Designing a small protein binder for a gammaproteobacterial HEPN domain

The chemical problem at this site was one of mixed surfaces. The target, a HEPN domain-containing protein from Gammaproteobacteria, presented greasy helical side chains, polar amides and a loop with exposed backbone, and a 70-residue minibinder had to cover the first while offering hydrogen bonds to the others. All structures and binding effects here are computed estimates, and only experiments could confirm them.

Target sequence: MEKRRRQKYSLLEPIVVQSGNQYQNAASVLASTDGNLWVACINASLAIEIYLKSFLITEHQVQGYSRFMGTVHKSHDLAKLFKKLHPQKQSVLLEAVKHVAPGIDLVAELTKYRNVFTNARYTFEPNNVPSMGSDLINLASVLRRAVIHIINVHYPVIKPIGLEKAVNEILSTRQT

Starting binder sequence: SERVRRVRIIVRPGDEPDEVVYLIQVRLTDGTRLGFSVVVDAEEADEDASDPARIAAIVRAVLEEERRRR

In the starting model, the binder's first strand ran along target residues Tyr155 to Ile158 and past Glu164 and Asn168. Its second helix lay against target Leu163, Val167, Ile170 and Leu171. In each round, a script made changes to the binder, and the variant was compared with the parent, the best design up to that point.

Round 1 combined p.Arg6Gln, p.Arg8Leu, p.Phe36Gln and p.Ala56Pro. For this variant, the predicted strength of binding shrank, and no reliable pose emerged. The first three positions had only grazed the target, whereas Ala56 had packed against target Ile170 and Leu171. Proline disrupts helices, which made it a suspect, but it was not tested alone. The parent stayed.

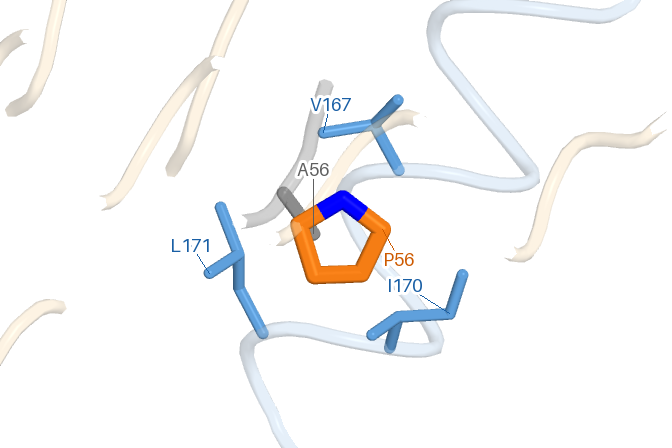
The p.Ala56Pro variant laid onto the parent's pose near target Val167, Ile170 and Leu171, with the old side chain gray, the new one orange and target residues blue. Only one of the repeated predictions is pictured each time, with dashes for its possible hydrogen bonds; the text counts only contacts that most of the models share.

Round 2 tried p.Pro13Ser. When it was introduced, the modelled complex was far tighter. Pro13, in the first strand, had rested on target Tyr155, Pro156 and Ile158. Serine gave up Ile158 but formed a backbone-to-backbone hydrogen bond with Pro156. Proline has no backbone NH, so restoring that donor probably extended the pairing between the chains. Binder Arg12 also gained contact with Pro156. This variant became the parent.

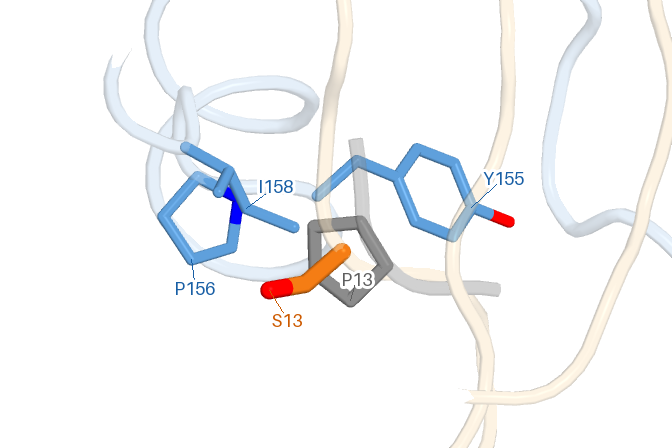
The p.Pro13Ser change beside target Tyr155, Pro156 and Ile158.

Round 3 paired p.Val39Thr with p.Arg60Leu, and the predicted effect was favorable. Position 39, in the third strand, remained marginal to the interface. Helix position 60 met target Leu171 both before and after, and leucine plausibly suited that nonpolar partner better than arginine. Binder Val4 meanwhile moved from target Leu171 to Gln175, gaining a backbone hydrogen bond. The credit could not be divided, and both changes were kept.

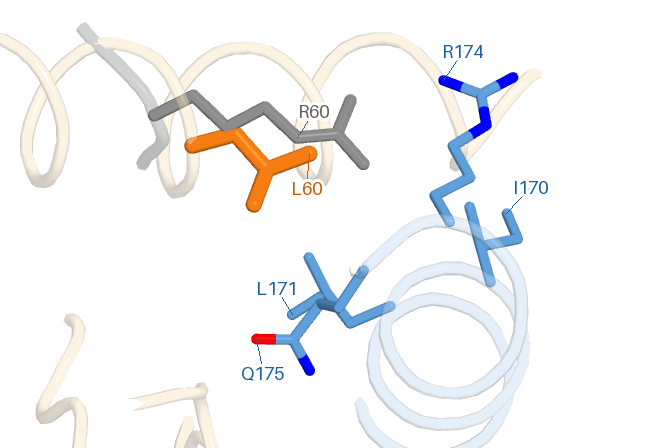
The p.Arg60Leu change near target Ile170, Leu171, Arg174 and Gln175.

Round 4 brought p.Val7Thr, p.Asp15Glu, p.Gln25Leu and p.Ala56Glu. Computed binding weakened sharply, leaving no dependable pose. The binder's loop residue Asp15 had hydrogen-bonded to target Ser10 and Tyr155, an arrangement that a longer side chain might spoil. Binder Val7 and Ala56 had both covered target Leu171 and both became more polar, while Gln25 had made little contact. No single cause could be identified, and all four were dropped.

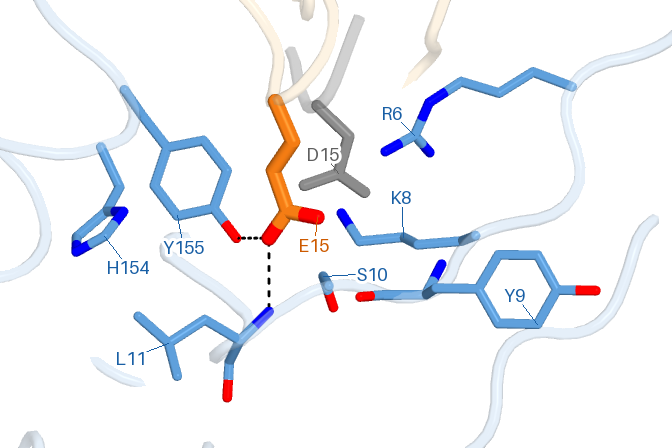
The p.Asp15Glu change near target Lys8, Tyr9, Ser10, Leu11 and Tyr155.

Round 5 tested p.Glu44Val, p.Arg54Tyr and p.Ala56Arg. With these in place, the complex was predicted to be much weaker and could not be modelled with confidence. Of the three helical positions, only Ala56 had touched the target steadily. A charge against target Ile170 and Leu171 may have been costly, though the other changes could have disturbed the binder's fold. None was retained.

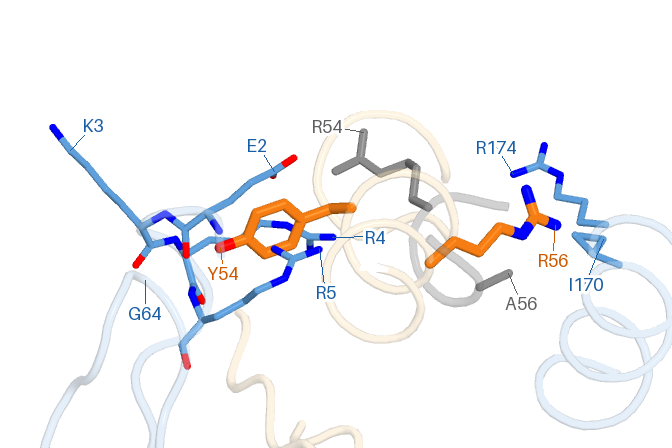
The p.Ala56Arg and p.Arg54Tyr variant laid onto the parent's pose, with target residues including Arg5, Gly64, Ile170 and Arg174.

Round 6 introduced p.Val11Phe, p.Thr39Tyr, p.Glu44Tyr and p.Pro52Leu. The computed effect was strongly unfavorable, with no trustworthy pose. Binder Val11 had paired its backbone with target Ile158 and packed on Ile158 and Pro160, and Pro52 had sat against target Leu163 and Ala166. The other two positions had contributed little contact. Every replacement was larger, so crowding was a possible cause. The parent was unchanged.

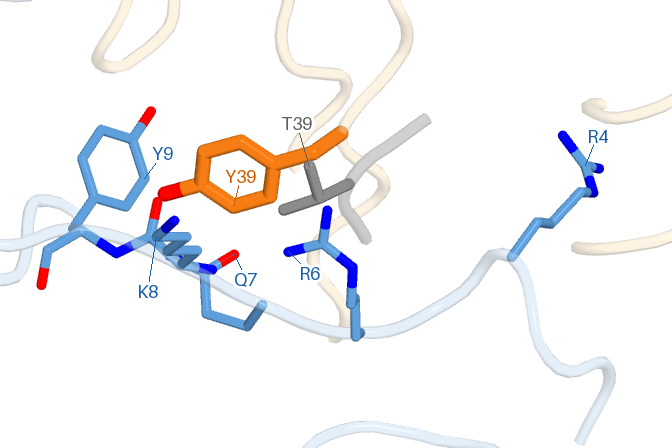
The p.Thr39Tyr variant laid onto the parent's pose near target Arg4, Arg6, Gln7, Lys8 and Tyr9.

Round 7 joined p.Arg3Leu and p.Gly35Arg. For this variant, the predicted strength of binding persisted at about the parent's level. Loop position 3 still touched target Gln175. In the third strand, Gly35 had scarcely reached target Ile15, while arginine lay across it and hydrogen-bonded to target Gln22. The added contacts brought no net gain, so the pair was set aside.

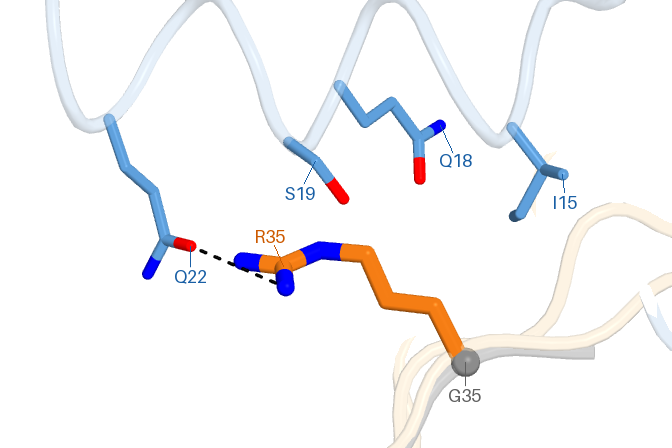
The p.Gly35Arg change near target Ile15, Gln18, Ser19 and Gln22.

Round 8 tried p.Arg3Leu alone. The modelled complex was far weaker. The pose shifted, Leu3 met target Asn168 instead of Gln175, and binder Asp15 lost its packing on target Ser10. Since round 7 differed only in having Arg35, that arginine apparently offset the cost of Leu3, perhaps by steadying the pose. The parent stood.

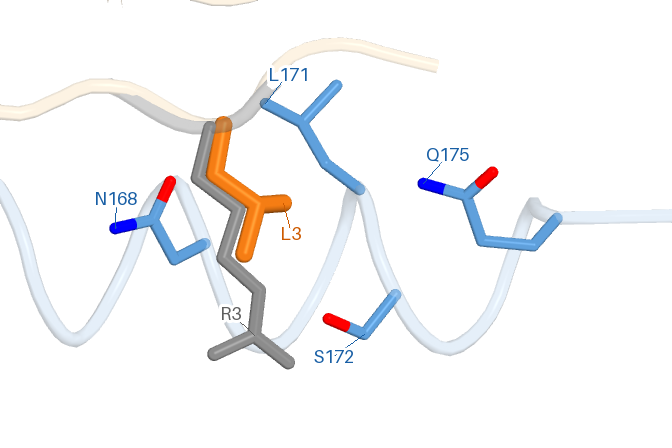
The p.Arg3Leu change, with the parent laid onto the new pose, near target Asn168, Leu171, Ser172 and Gln175.

Round 9 combined p.Gln25Asn, p.Gly35Arg and p.Asp51Thr, with a favorable predicted effect. In the second strand, Gln25 had only brushed target Ile15 and Gln18, but the shorter asparagine hydrogen-bonded to Gln18. Arg35 again covered target Ile15 and Gln22. Thr51 came lightly against target Leu163, which binder Ile9 and Tyr22 now also contacted. Better coverage of these two helices probably helped, although no change was isolated. All three entered the parent.

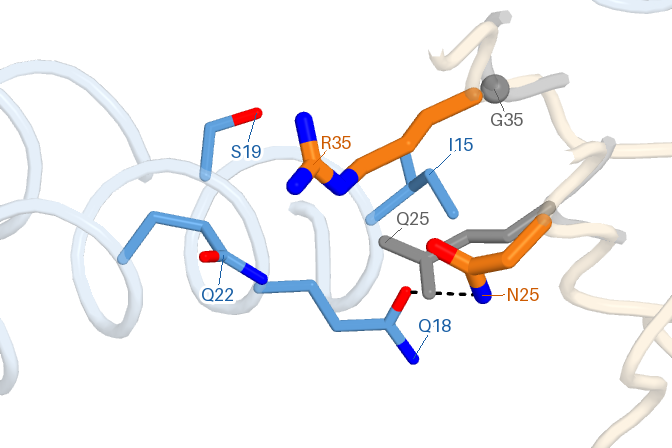
The p.Gly35Arg and p.Gln25Asn changes near target Ile15, Gln18, Ser19 and Gln22.

Round 10 tested p.Val11Ala. Computed binding held roughly steady. Alanine preserved the backbone bond to target Ile158 and the packing on Ile158 and Pro160, suggesting that valine's extra methyl groups added little. The parent kept valine.

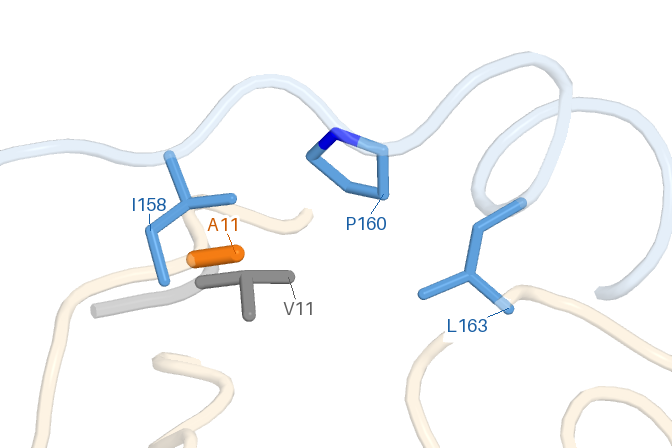
The p.Val11Ala change beside target Ile158, Pro160 and Leu163.

Round 11 tested p.Ile55Tyr. When it was introduced, the predicted complex was much weaker and had no convincing pose. Ile55 had fitted against target Leu163 and Val167 from the binder's second helix. A broad ring with a hydroxyl was probably too large or too polar for that space. The change was discarded.

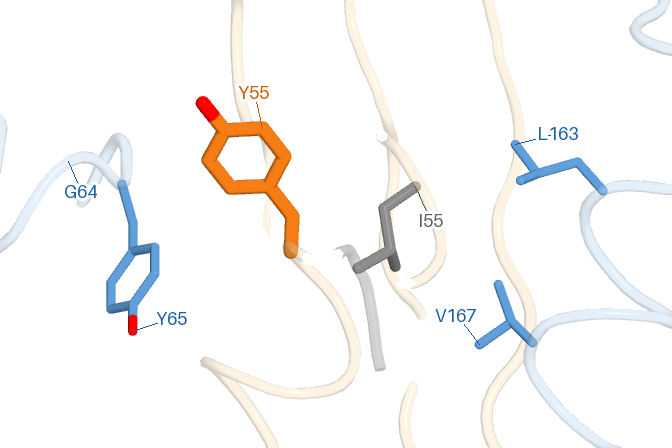
The p.Ile55Tyr variant laid onto the parent's pose near target Gly64, Tyr65, Leu163 and Val167.

Round 12 paired p.Ile55Tyr with p.Leu60Ala. The modelled effect was strongly unfavorable, and the pose again uncertain. Leu60 had packed on target Leu171 and Arg174. Trimming it did not rescue Tyr55, whose own penalty masked any cost of the alanine. Neither change was kept.

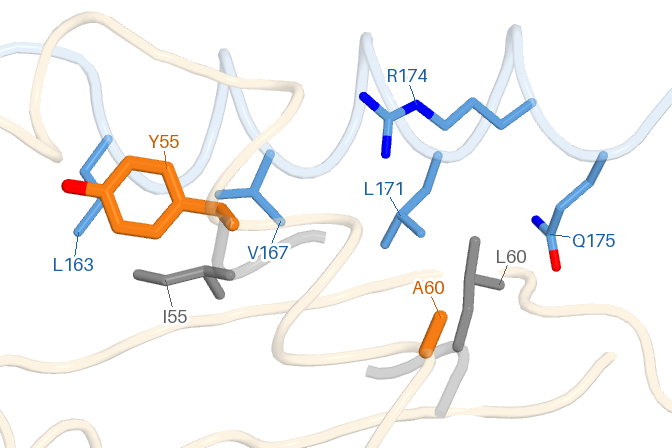
The p.Leu60Ala and p.Ile55Tyr variant laid onto the parent's pose near target Leu163, Val167, Leu171, Arg174 and Gln175.

Round 13 brought p.Arg8Tyr, p.Asn25Leu and p.Glu44Ala. For this variant, the expected strength of binding shrank. Position 8 still only skimmed target Glu164, and position 44 stayed away from the interface. Leucine could not reproduce the hydrogen bond from Asn25 to target Gln18 and lost steady contact, which was the likeliest explanation. The parent remained.

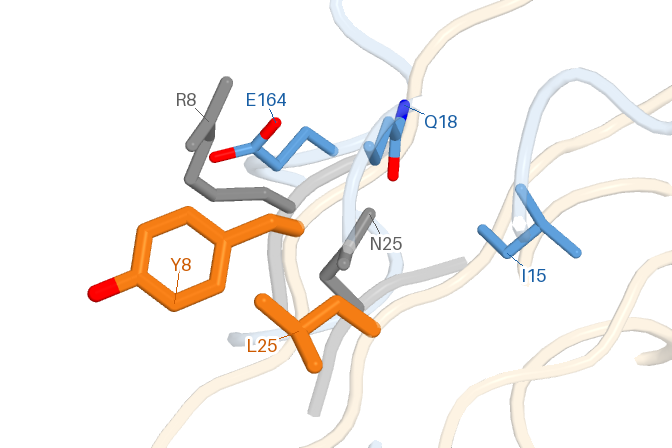
The p.Asn25Leu and p.Arg8Tyr changes near target Ile15, Gln18 and Glu164.

Round 14 introduced p.Arg3Asn, p.Arg35Tyr and p.Phe36Gln. The computed complex was far weaker. Asn3 lost arginine's hydrogen bond to the backbone of target Gln175. Tyr35 held target Ile15 but not Gln22, and binder Asn25 lost its bond to target Gln18. Gln36, unlike the peripheral phenylalanine, packed on target Tyr65 and Ser66 and bonded to the Ser66 backbone. The losses seemingly outweighed that gain, and the set was dropped.

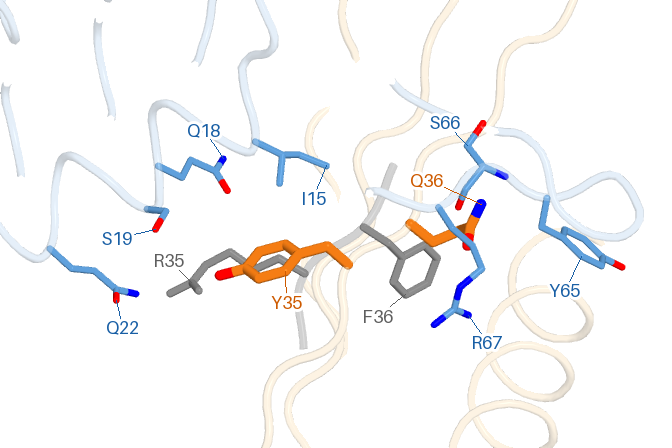
The p.Arg35Tyr and p.Phe36Gln changes near target Ile15, Gln18, Gln22, Tyr65 and Ser66.

Round 15 combined p.Asp41Asn and p.Ala56Tyr, with essentially no predicted effect. Position 41 had no steady contact in either form. Tyr56 kept alanine's partners, target Ile170 and Leu171, and reached Arg174. Binder Val4 regained Leu171, but Val59 and Leu60 lost it, and Leu60 also lost Arg174. Position 56 thus had room for a ring, which seemed to redistribute the packing without improving it. The parent was retained.

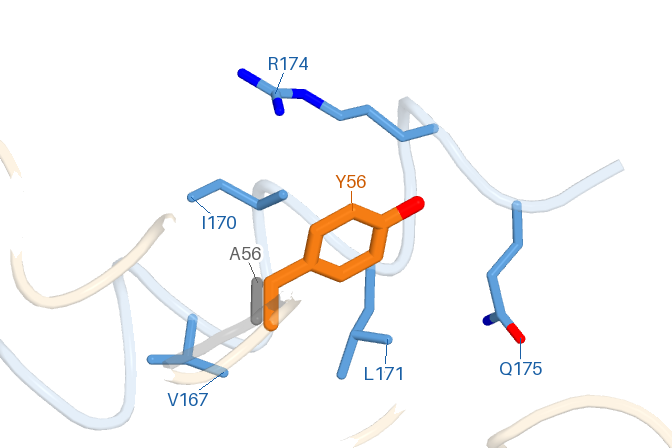
The p.Ala56Tyr change near target Val167, Ile170, Leu171, Arg174 and Gln175.

Round 16 tried p.Arg3Leu, p.Ile10Glu, p.Glu66Tyr and p.Arg70Gln. The predicted strength of binding grew. Leu3 stayed on target Gln175 without arginine's hydrogen bond, and Glu10 only grazed target Gln18 and Val157. Tyr66 gave up a salt bridge to target Arg67, and position 70 remained out of contact. These contacts did not explain the gain. As in round 7, Leu3 was tolerated with Arg35 present. All four changes were carried forward.

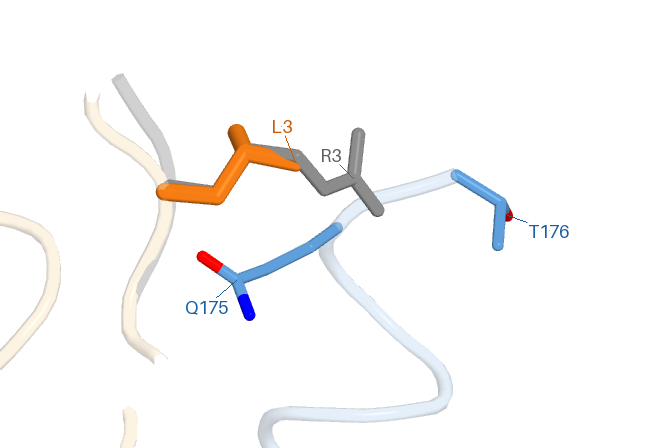
The p.Arg3Leu change beside target Gln175 and Thr176.

Round 17 paired p.Val11Ala with p.Arg35Met. With both introduced, the modelled complex was about as tight as before. Ala11 again kept valine's contacts. Met35 lost the hydrogen bond to target Gln22 but spread across target Ile15, Gln18, Ser19 and Gln22, so a long, flexible side chain apparently served here even without a charge. The parent was not replaced.

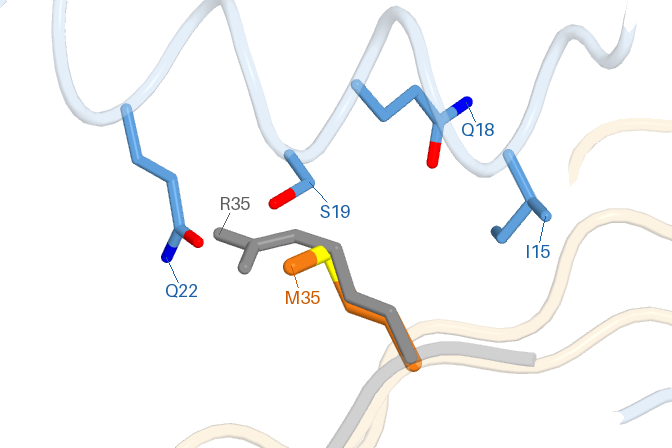
The p.Arg35Met change near target Ile15, Gln18, Ser19 and Gln22.

Round 18 combined p.Leu3Tyr, p.Arg12Phe, p.Leu23Phe and p.Ala56Pro. The predicted effect was strongly unfavorable, and no credible pose was found. Binder Arg12 had packed on target Ile151 and Tyr155 to Val157 while hydrogen-bonding to Asn152 and the Tyr155 backbone, bonds that a phenyl ring cannot make. Rings also replaced the leucines on target Gln175 and on Pro14 and Ile15, and proline again interrupted the helix. Any of these could have contributed, and none was kept.

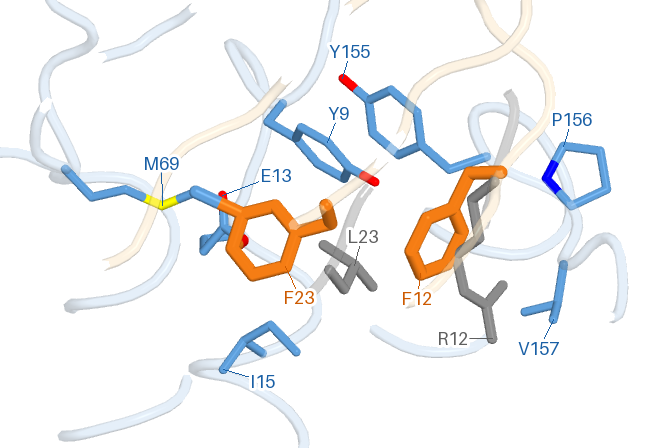
The p.Arg12Phe and p.Leu23Phe variant laid onto the parent's pose, with target residues including Ile15, Tyr155, Pro156 and Val157.

The best design overall came from round 16 and included the changes from rounds 2, 3 and 9. It had a confidently modelled interface and was predicted to bind far better than the start.

Final binder sequence: SELVRRVRIEVRSGDEPDEVVYLINVRLTDGTRLRFSVTVDAEEADEDASTPARIAAIVLAVLEEYRRRQ

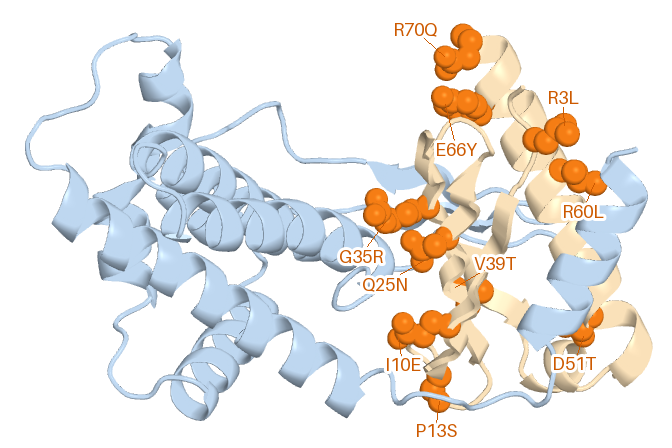
The whole final complex, with the target pale blue, the binder pale orange and side chains differing from the start as orange spheres.

The predictions favored a first strand that paired its backbone with target Pro156 and Ile158, using serine rather than proline at binder position 13 and valine or alanine at 11. Binder Arg12 and Asp15 supplied hydrogen bonds around target Tyr155, and were replaced only in poorly scoring combinations. Against target Ile15, Gln18 and Gln22, the models favored hydrogen-bonding asparagine at binder position 25 and a long, flexible arginine or methionine at 35.

The target helix from Leu163 to Leu171 was best matched by nonpolar side chains at binder positions 7, 9, 52, 55, 56, 59 and 60, with isoleucine at 55. The clearest things to avoid were tyrosine at 55 and leucine at 3 without support such as Arg35. Proline or charge at 56 and added bulk at 11 or 52 also accompanied predicted losses, although only alongside other changes.